The target was a bacterial orotate phosphoribosyltransferase: MSQDQVLDIFRNSEALLEGHFRLTSGRHSNRYVQCAQVLQHPPYTERLSRHLAALLRKGVGLPDVVIGPAMGGILVAYEVGRALGVRAIFTEREKGLMTLRRNFVVRPGETVVVCEDVVTTGGSVREVIDVATAAGGRVAAVAALVDRSNGQVDFGVPFFAALSMEVLSWPPEECPLCKEGTPAIKPGSRT

The starting nanobody, numbered sequentially along its chain, was: QVQLQESGGGLVQAGGSLRLSCAVSGIIFSKSILYWYRQAPGKQRELVAIILTKGGAGYADSAKGRFTISRDNTKNTVYLQMDNLKPEDTAVYYCNADLNFRQYWGQGTQVTVSS

Predicted complex (target, then binder):
């Protein structure tokens, strides 16, 4: 799958936003990705996940299990697992702690791929890596629909993304869009 | 066939200046967002500067007050003026152009700052 084909899926889903955005952190950005806009379309999610599965097979081979954090990681893990023909499980937060529930297990010696919809800081992915490792699994790779980390993430294993994009943010006093005079809005807001 | 060609790198003494250029062809330059990144040996690539389509510029903390990004839409060229250079500015500097979320990278130009 070419990068232009990947971008077309994100564009056709209206998942890629350009503008002047105020983020919940108070920082401003010129771009935003709403990956849920892609995920609402099962055919697009399936195609992107087949692409990730192909990258994973070529890069690290066939894992025993794929795992993703709730909520966004569930759909990606499921579709990647389907494309690879392996079981797909997910973690959930239980009182703030990333946890395997529902009697899901990672068995000692199993190879694991961690799936996510969007990687920003990589925090949730690291928590899932820790859960799988504590269970005796070996994490072989990370896969995501979108890498938004700006190259600031190192998981210690290969990281495959369908789309990589630089999304910058600034405090308001340093925002180049404020200097251009356009008003900042919340992503997806009409107000 | 998008091409980004960086030039202007080289060896310079600390406190000196360099001007990097990046000539861009094969995309609509005036509608592109332009970036300069750098990567030092053993480190991850980091943003240095961004210039938006209307000329709004942003800088990393390490570059503020010393570096100036600019663009010339008639020459399809983005520039990085680097002043008061320090040894820690030693890196390969990469030009990046982004048109409608499609990013294109140059091959990079080496900047070496001796003490």
């Amino acid at each position: 799958m070419s990068q232009d084909q990947v971008l077309d899926i994100f564009r056709n889903s209206e998942a890629l936003l350009e503008g002047h955005f105020r983020l919940t952190s108070g920082r401003h950005s010129n771009r935003y990705v709403q990956c849920a806009q892609v995920l609402q379309h099962p055919p697009y999610t399936e195609r992107l996940s087949r692409h990730l599965a192909a990258l994973l097979r070529k890069g690290v081979g066939l894992p025993d299990v794929v795992i993703g954090p709730a909520m966004g990681g569930i759909l990606v893990a499921y579709e990647v697992g389907r494309a690879l023909g392996v079981r797909a499980i997910f973690t959930e937060r239980e009182k703030g702690l990333m946890t395997l529930r529902r009697n899901f297990v990672v068995r000692p010696g199993e190879t694991v791929v961690v799936c996510e919809d969007v990687v920003t800081t990589g925090g949730s992915v690291r928590e899932v890596i820790d859960v799988a490792t504590a269970a005796g699994g070996r994490v072989a790779a990370v896969a995501a629909l979108v890498d938004r980390s700006n190259g600031q993430v190192d998981f210690g294993v290969p990281f495959f993304a369908a789309l990589s994009m630089e999304v910058l943010s600034w405090p308001p006093e340093e925002c180049p869009l404020c200097k251009e005079g356009t008003p900042a809005i919340k992503p997806g807001s009409r107000t | 066939q998008v091409q980004l060609q960086e030039s202007g790198g080289g060896l310079v003494q600390a406190g000196g200046s360099l001007r990097l250029s990046c000539a861009v062809s094969g995309i609509i330059f005036s509608k592109s967002i332009l970036y300069w990144y750098r990567q030092a040996p053993g480190k991850q690539r980091e943003l240095v500067a961004i210039i938006l389509t209307k000329g709004g510029a942003g800088y990393a903390d390490s570059a503020k007050g010393r570096f100036t990004i600019s663009r010339d839409n008639t020459k399809n060229t983005v520039y990085l003026q680097m002043d008061n250079l320090k040894p820690e500015d030693t890196a390969v500097y990469y030009c990046n152009a982004d048109l409608n979320f499609r990013q294109y990278w140059g091959q990079g130009t080496q900047v070496t700052v001796s003490s």

All structures and outcomes here were computed, so statements about binding describe predicted interface quality, untested by experiment.

The first step assessed Asp98→Phe + Phe101→Tyr + Arg102→Tyr, and the binder was predicted to fall far short of the starting design. These CDR3 positions had supplied salt bridges from Asp98 to target Arg31 and from Arg102 to target Asp4, while Phe101 nestled among target Leu16, Glu18, Arg31 and Met165. The variant could not be placed reliably. Losing the charge pairs was a plausible cause, though no single swap could be blamed.

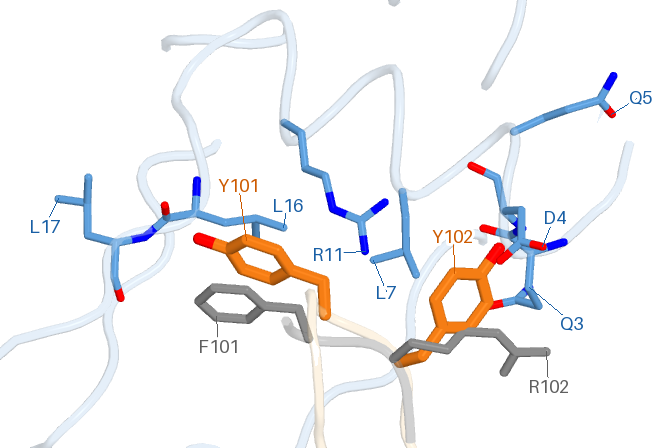
Phe101→Tyr and Arg102→Tyr are overlaid on the earlier pose near target Asp4, Leu7 and Leu16, with old side chains gray, new ones orange and target residues blue. Only one of the repeated predictions is pictured each time, with dashes for its possible hydrogen bonds; the discussion ignores those that don't recur across predictions.

Ile50→Pro + Asp98→Asn + Arg102→Thr probably impaired binding, as modelled. In CDR2, proline kept the isoleucine's contact with target Leu168 but lost Trp170. Asn98 reduced the salt bridge with target Arg31 to a hydrogen bond, and Thr102 gave up target Asp4 and Leu7 for a hydrogen bond to Arg11. Neutral polar groups seemed unable to make up for the lost charges and packing.

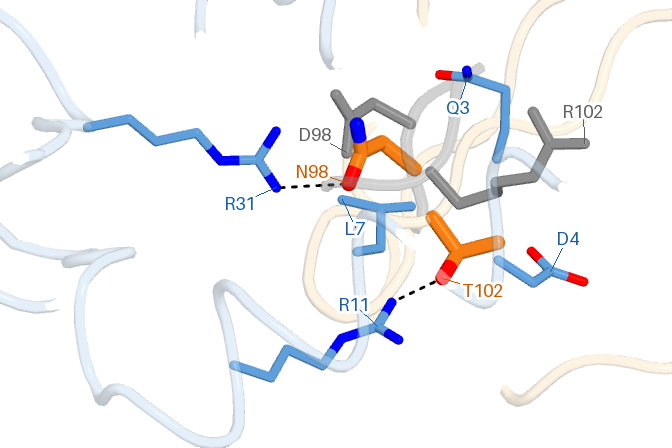
Arg102→Thr and Asp98→Asn are shown with target Asp4, Leu7, Arg11 and Arg31.

The Asp98→Gly + Asn100→Asp variant was predicted to bind far less tightly than the incumbent, still the starting design. No trustworthy pose emerged. Glycine could not pair with target Arg31, and may also have loosened the loop that held the backbone of binder Asn100 against target Arg11.

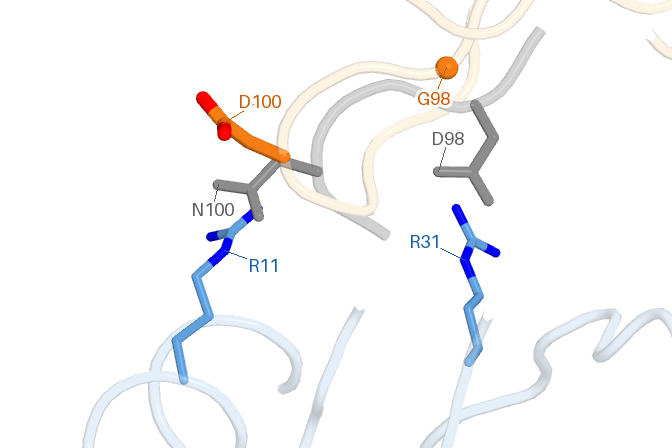
Asn100→Asp and Asp98→Gly appear beside target Arg11 and Arg31.

With Tyr35→Asp, modelled engagement with the target likely faded. The CDR1 tyrosine had rested against target Leu168, which the short aspartate hardly reached. A carboxylate was presumably a poor substitute for a ring beside that hydrophobic side chain.

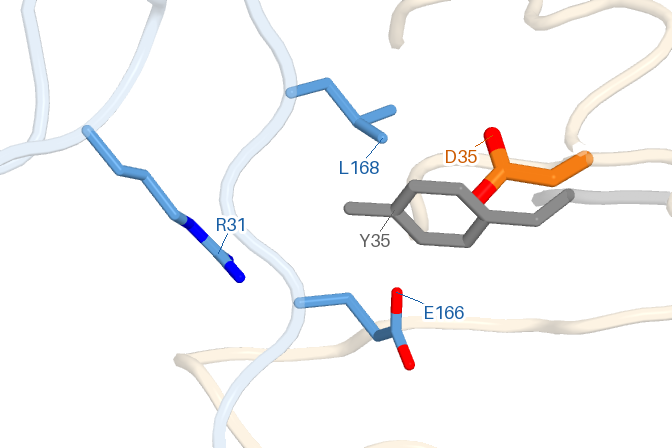
Tyr35→Asp is shown with target Arg31, Glu166 and Leu168.

With Ala57→Glu + Asn100→Arg + Arg102→Lys, the binder outperformed the incumbent in the prediction, and all three swaps were carried forward. Ala57 in CDR2 had only grazed target Pro176 and Lys179, whereas Glu57 made a backbone hydrogen bond to Lys179, and nearby binder Gly55 gained one to target Glu180. Arg100 preserved the backbone bond to target Arg11, and Lys102 kept the bridge to target Asp4 while losing Leu7. Binder Tyr37 also lost its packing against target Glu166. A better-seated CDR2 may have outweighed these losses, but the swaps were not tested separately.

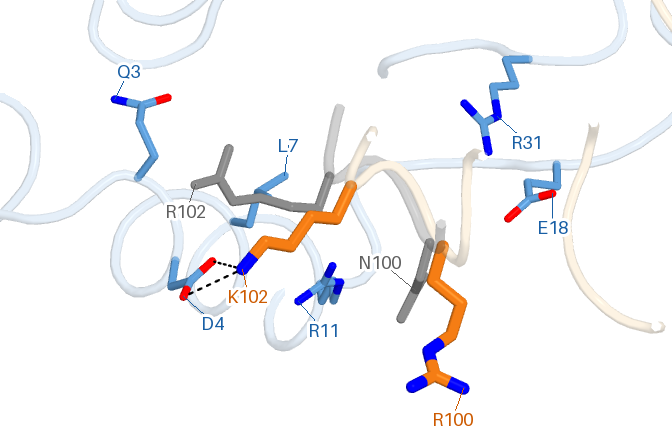
Arg102→Lys and Asn100→Arg are drawn with target Asp4, Leu7 and Arg11.

Gly58→Ala probably improved computed binding, and it joined the incumbent. Glycine had scarcely met target Pro176, but alanine lay against both Pro176 and Trp170. The added methyl group apparently filled a small hydrophobic gap between CDR2 and those rings.

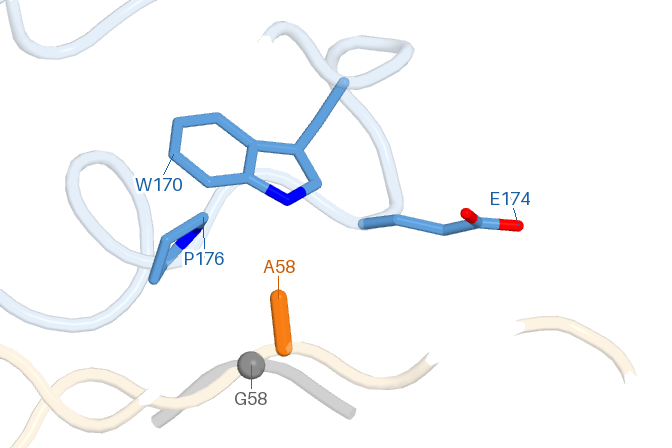
Gly58→Ala is shown with target Trp170, Glu174 and Pro176.

The Ala58→Leu variant was expected to bind much less tightly than the incumbent. Leucine still reached target Trp170 but lost Pro176, and the disturbance spread. Binder Tyr37 lost its hydrogen bond to target Glu166, binder Leu47 left target Leu168, and binder Ile50 left target Trp170. A gap that accommodated a methyl group was probably too small for leucine, which pried the neighboring surfaces apart.

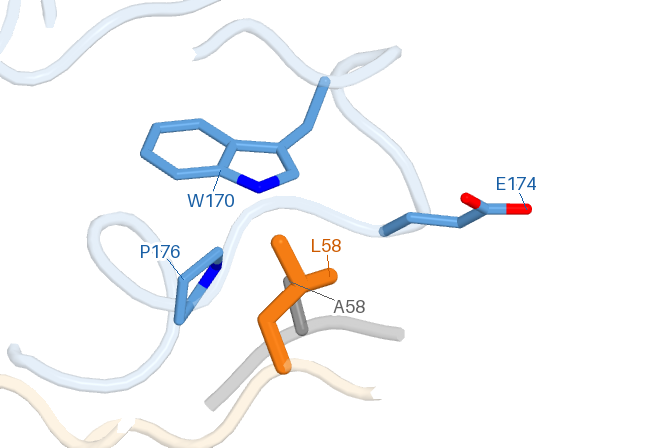
Ala58→Leu appears beside target Trp170, Glu174 and Pro176.

For Asp98→Tyr + Leu99→Asn, predicted engagement fell sharply, and the binding geometry was left uncertain. Leu99 had merely brushed target Arg11, so removing the acid that paired with target Arg31 was the likelier explanation.

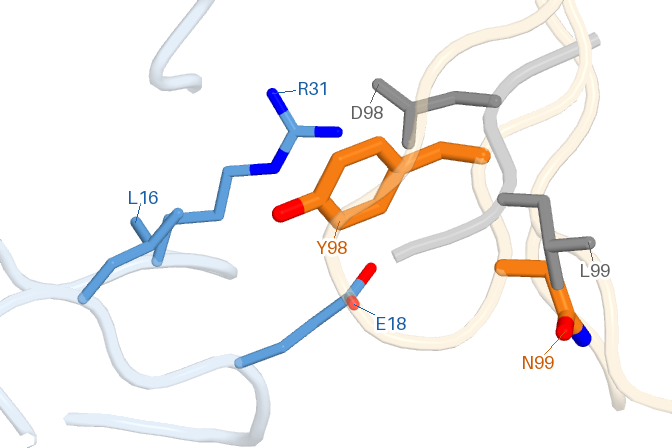
Asp98→Tyr and Leu99→Asn are drawn with target Leu16, Glu18 and Arg31.

The next step assessed Ile33→Glu + Lys54→Asn + Asp98→Tyr, and the modelled binder badly underperformed the incumbent. In CDR1, where Ile33 had made only glancing contacts, Glu33 hydrogen-bonded to target Asn30 and took over the salt bridge with Arg31. Tyr98 leaned on that arginine and hydrogen-bonded to target Glu18, and binder Tyr35 also bonded to the arginine. In CDR2, however, Asn54 stayed against target Glu180 without the lysine's backbone hydrogen bond, and that glutamate also lost its bonds to binder Gly55 and Gly56 and its contact with Leu52. Gains at one patch apparently could not pay for loosening the other.

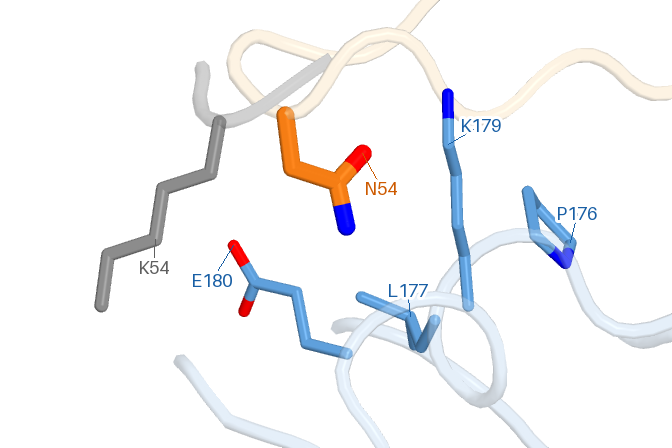
Lys54→Asn is shown with target Pro176, Leu177, Lys179 and Glu180.

Gly55→Asp + Phe101→Asn probably impaired binding severely, according to the prediction, which offered no dependable pose. Asp55 would have put an acid where the glycine backbone bonded to target Glu180, inviting repulsion. Asn101 removed the ring that had lain among target Leu16, Leu17, Glu18, Arg31 and Met165. Either could have done the damage.

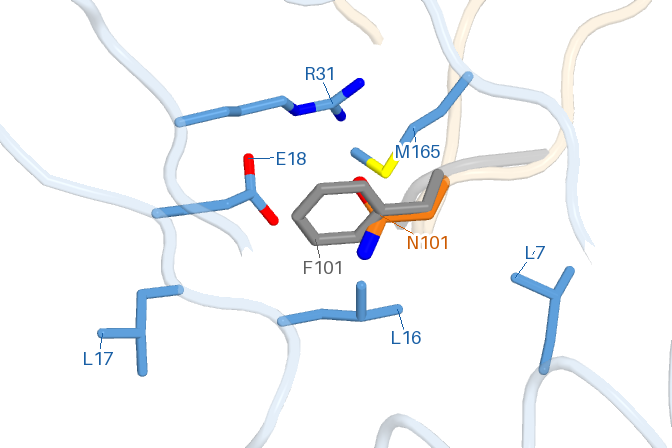
Phe101→Asn is overlaid on the earlier pose among target Leu16, Leu17, Glu18, Arg31 and Met165.

The Leu99→Tyr variant was computed to bind about as tightly as the incumbent and was not kept. Leucine had only skimmed target Arg11, and tyrosine found no lasting partner, suggesting that this CDR3 side chain contributed little to the interface.

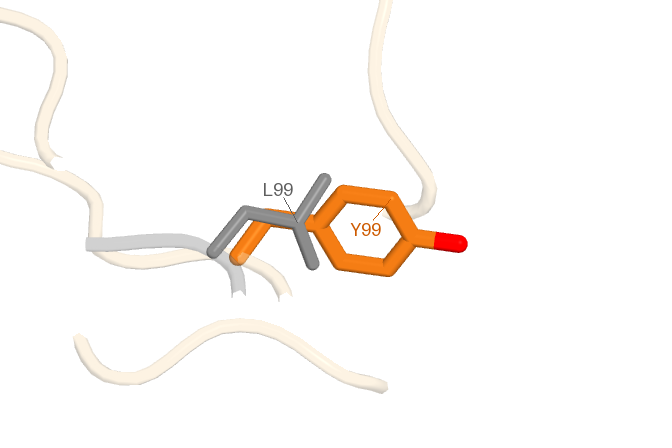
Leu99→Tyr is shown with no target residue near enough to draw.

With Leu52→Lys + Phe101→Leu, modelled engagement dropped steeply, and the variant had no well-defined position on the target. Leu52 had sat against target Pro176, Leu177 and Glu180, where lysine may have brought charge onto a largely nonpolar patch despite the nearby acid. Leu101 remained hydrophobic but perhaps underfilled the phenylalanine's site. The two effects could not be separated.

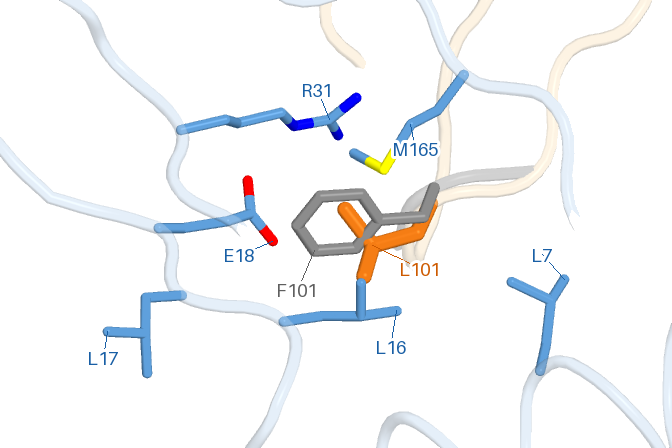
Phe101→Leu is overlaid on the earlier pose with target Leu16, Leu17, Glu18, Arg31 and Met165.

When Gly55→Tyr + Glu57→Ile was assessed, the binder was predicted to trail the incumbent by a wide margin. The backbone hydrogen bonds from these positions to target Glu180 and Lys179 gave way to marginal contacts. The loop may have needed a shape that glycine adopts easily and that a bulky tyrosine or β-branched isoleucine resists.

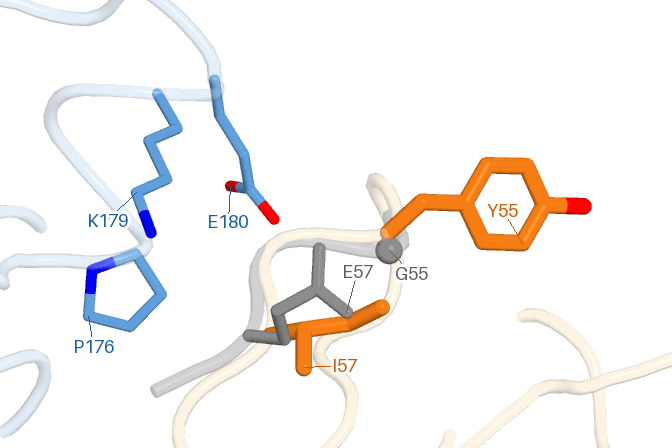
Glu57→Ile and Gly55→Tyr appear with target Pro176, Lys179 and Glu180.

Glu57→Gln probably made no difference to predicted binding, so glutamate stayed. Glutamine kept the backbone hydrogen bond to target Lys179, which suggested that main-chain placement mattered more here than a negative charge.

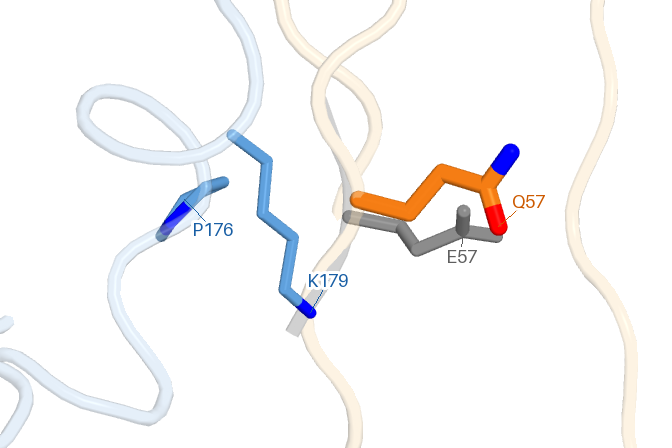
Glu57→Gln is drawn beside target Pro176 and Lys179.

The Ile33→Leu + Arg100→Asn variant was expected to bind about as tightly as the incumbent, which was retained. Leu33 stayed at the fringe of target Glu18, Asn30 and Arg31, as isoleucine had. Restoring Asn100 preserved the backbone bond to target Arg11, hinting that Arg100 had not driven the earlier gain.

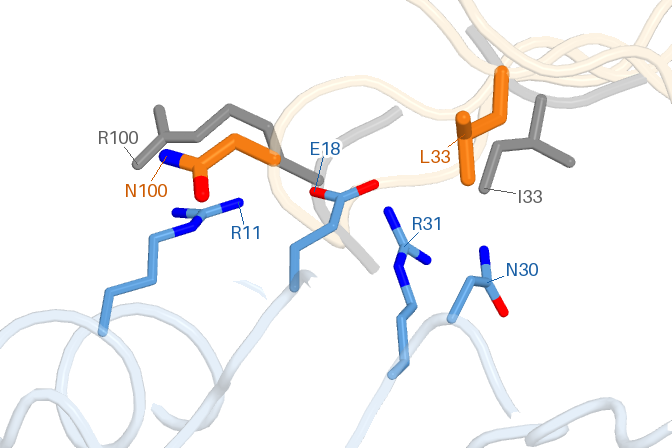
Arg100→Asn and Ile33→Leu are shown with target Arg11, Glu18, Asn30 and Arg31.

With Thr53→Ser + Gln103→Lys, computed engagement likely intensified, and both swaps were kept. Ser53, like threonine, only brushed target Glu180. Lys103 came just within reach of target Glu166, whereas glutamine had had no persistent contact. Charge attraction may have helped, but such slight contacts did not explain the gain.

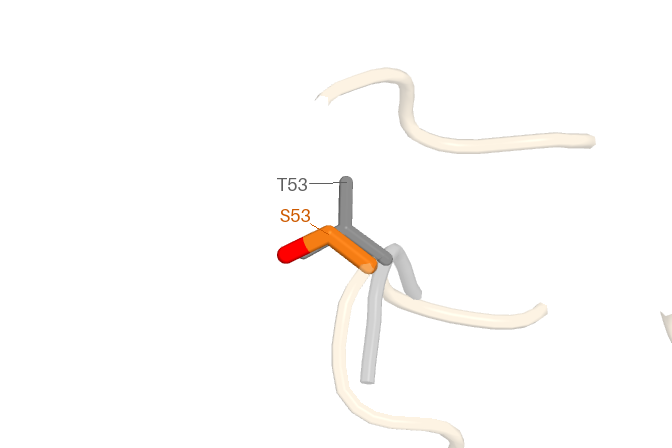
Thr53→Ser is shown with no target residue close enough to include.

That design was the best overall, carrying Thr53→Ser + Ala57→Glu + Gly58→Ala + Asn100→Arg + Arg102→Lys + Gln103→Lys. It was predicted to bind far better than the start, with a confidently modelled interface. Its sequence was: QVQLQESGGGLVQAGGSLRLSCAVSGIIFSKSILYWYRQAPGKQRELVAIILSKGGEAYADSAKGRFTISRDNTKNTVYLQMDNLKPEDTAVYYCNADLRFKKYWGQGTQVTVSS

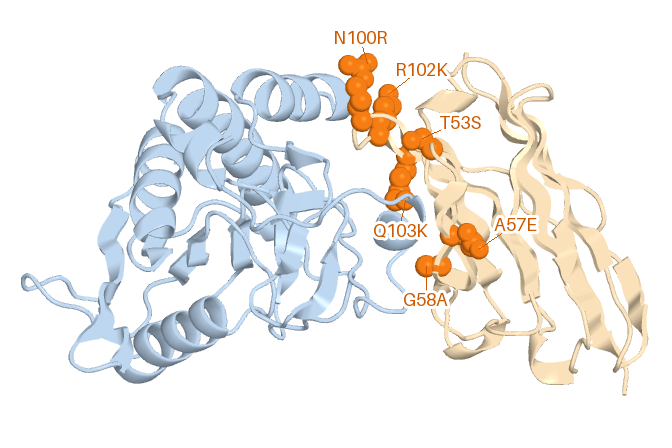
The final complex shows the target in pale blue and the binder in pale orange, with side chains that differ from the start as orange spheres.

Against this target, the predictions favored a CDR3 with aspartate at 98 for target Arg31, phenylalanine at 101 for the patch around target Leu16 and Met165, and a positive side chain at 102 for target Asp4. Every variant that abandoned one of these fared worse, although always alongside other swaps. Binder positions 99 and 100 appeared more tolerant.

In CDR2, they favored hydrophobic Ile50 and Leu52 against target Trp170, Pro176 and Leu177, and a small alanine at 58, the clearest single gain. Binder residues 54 to 57 held target Lys179 and Glu180 through backbone hydrogen bonds, with glycine at 55 and either glutamate or glutamine at 57. Binder Ser53 and Lys103 were favored as a pair. Framework Tyr37, Leu47 and Lys64, never varied, met target Glu166, Leu168 and Glu174, respectively. The predictions argued against a bulky residue at 58, an aspartate at 35, and swaps that disturbed the CDR2 backbone bonds, even when new contacts formed elsewhere.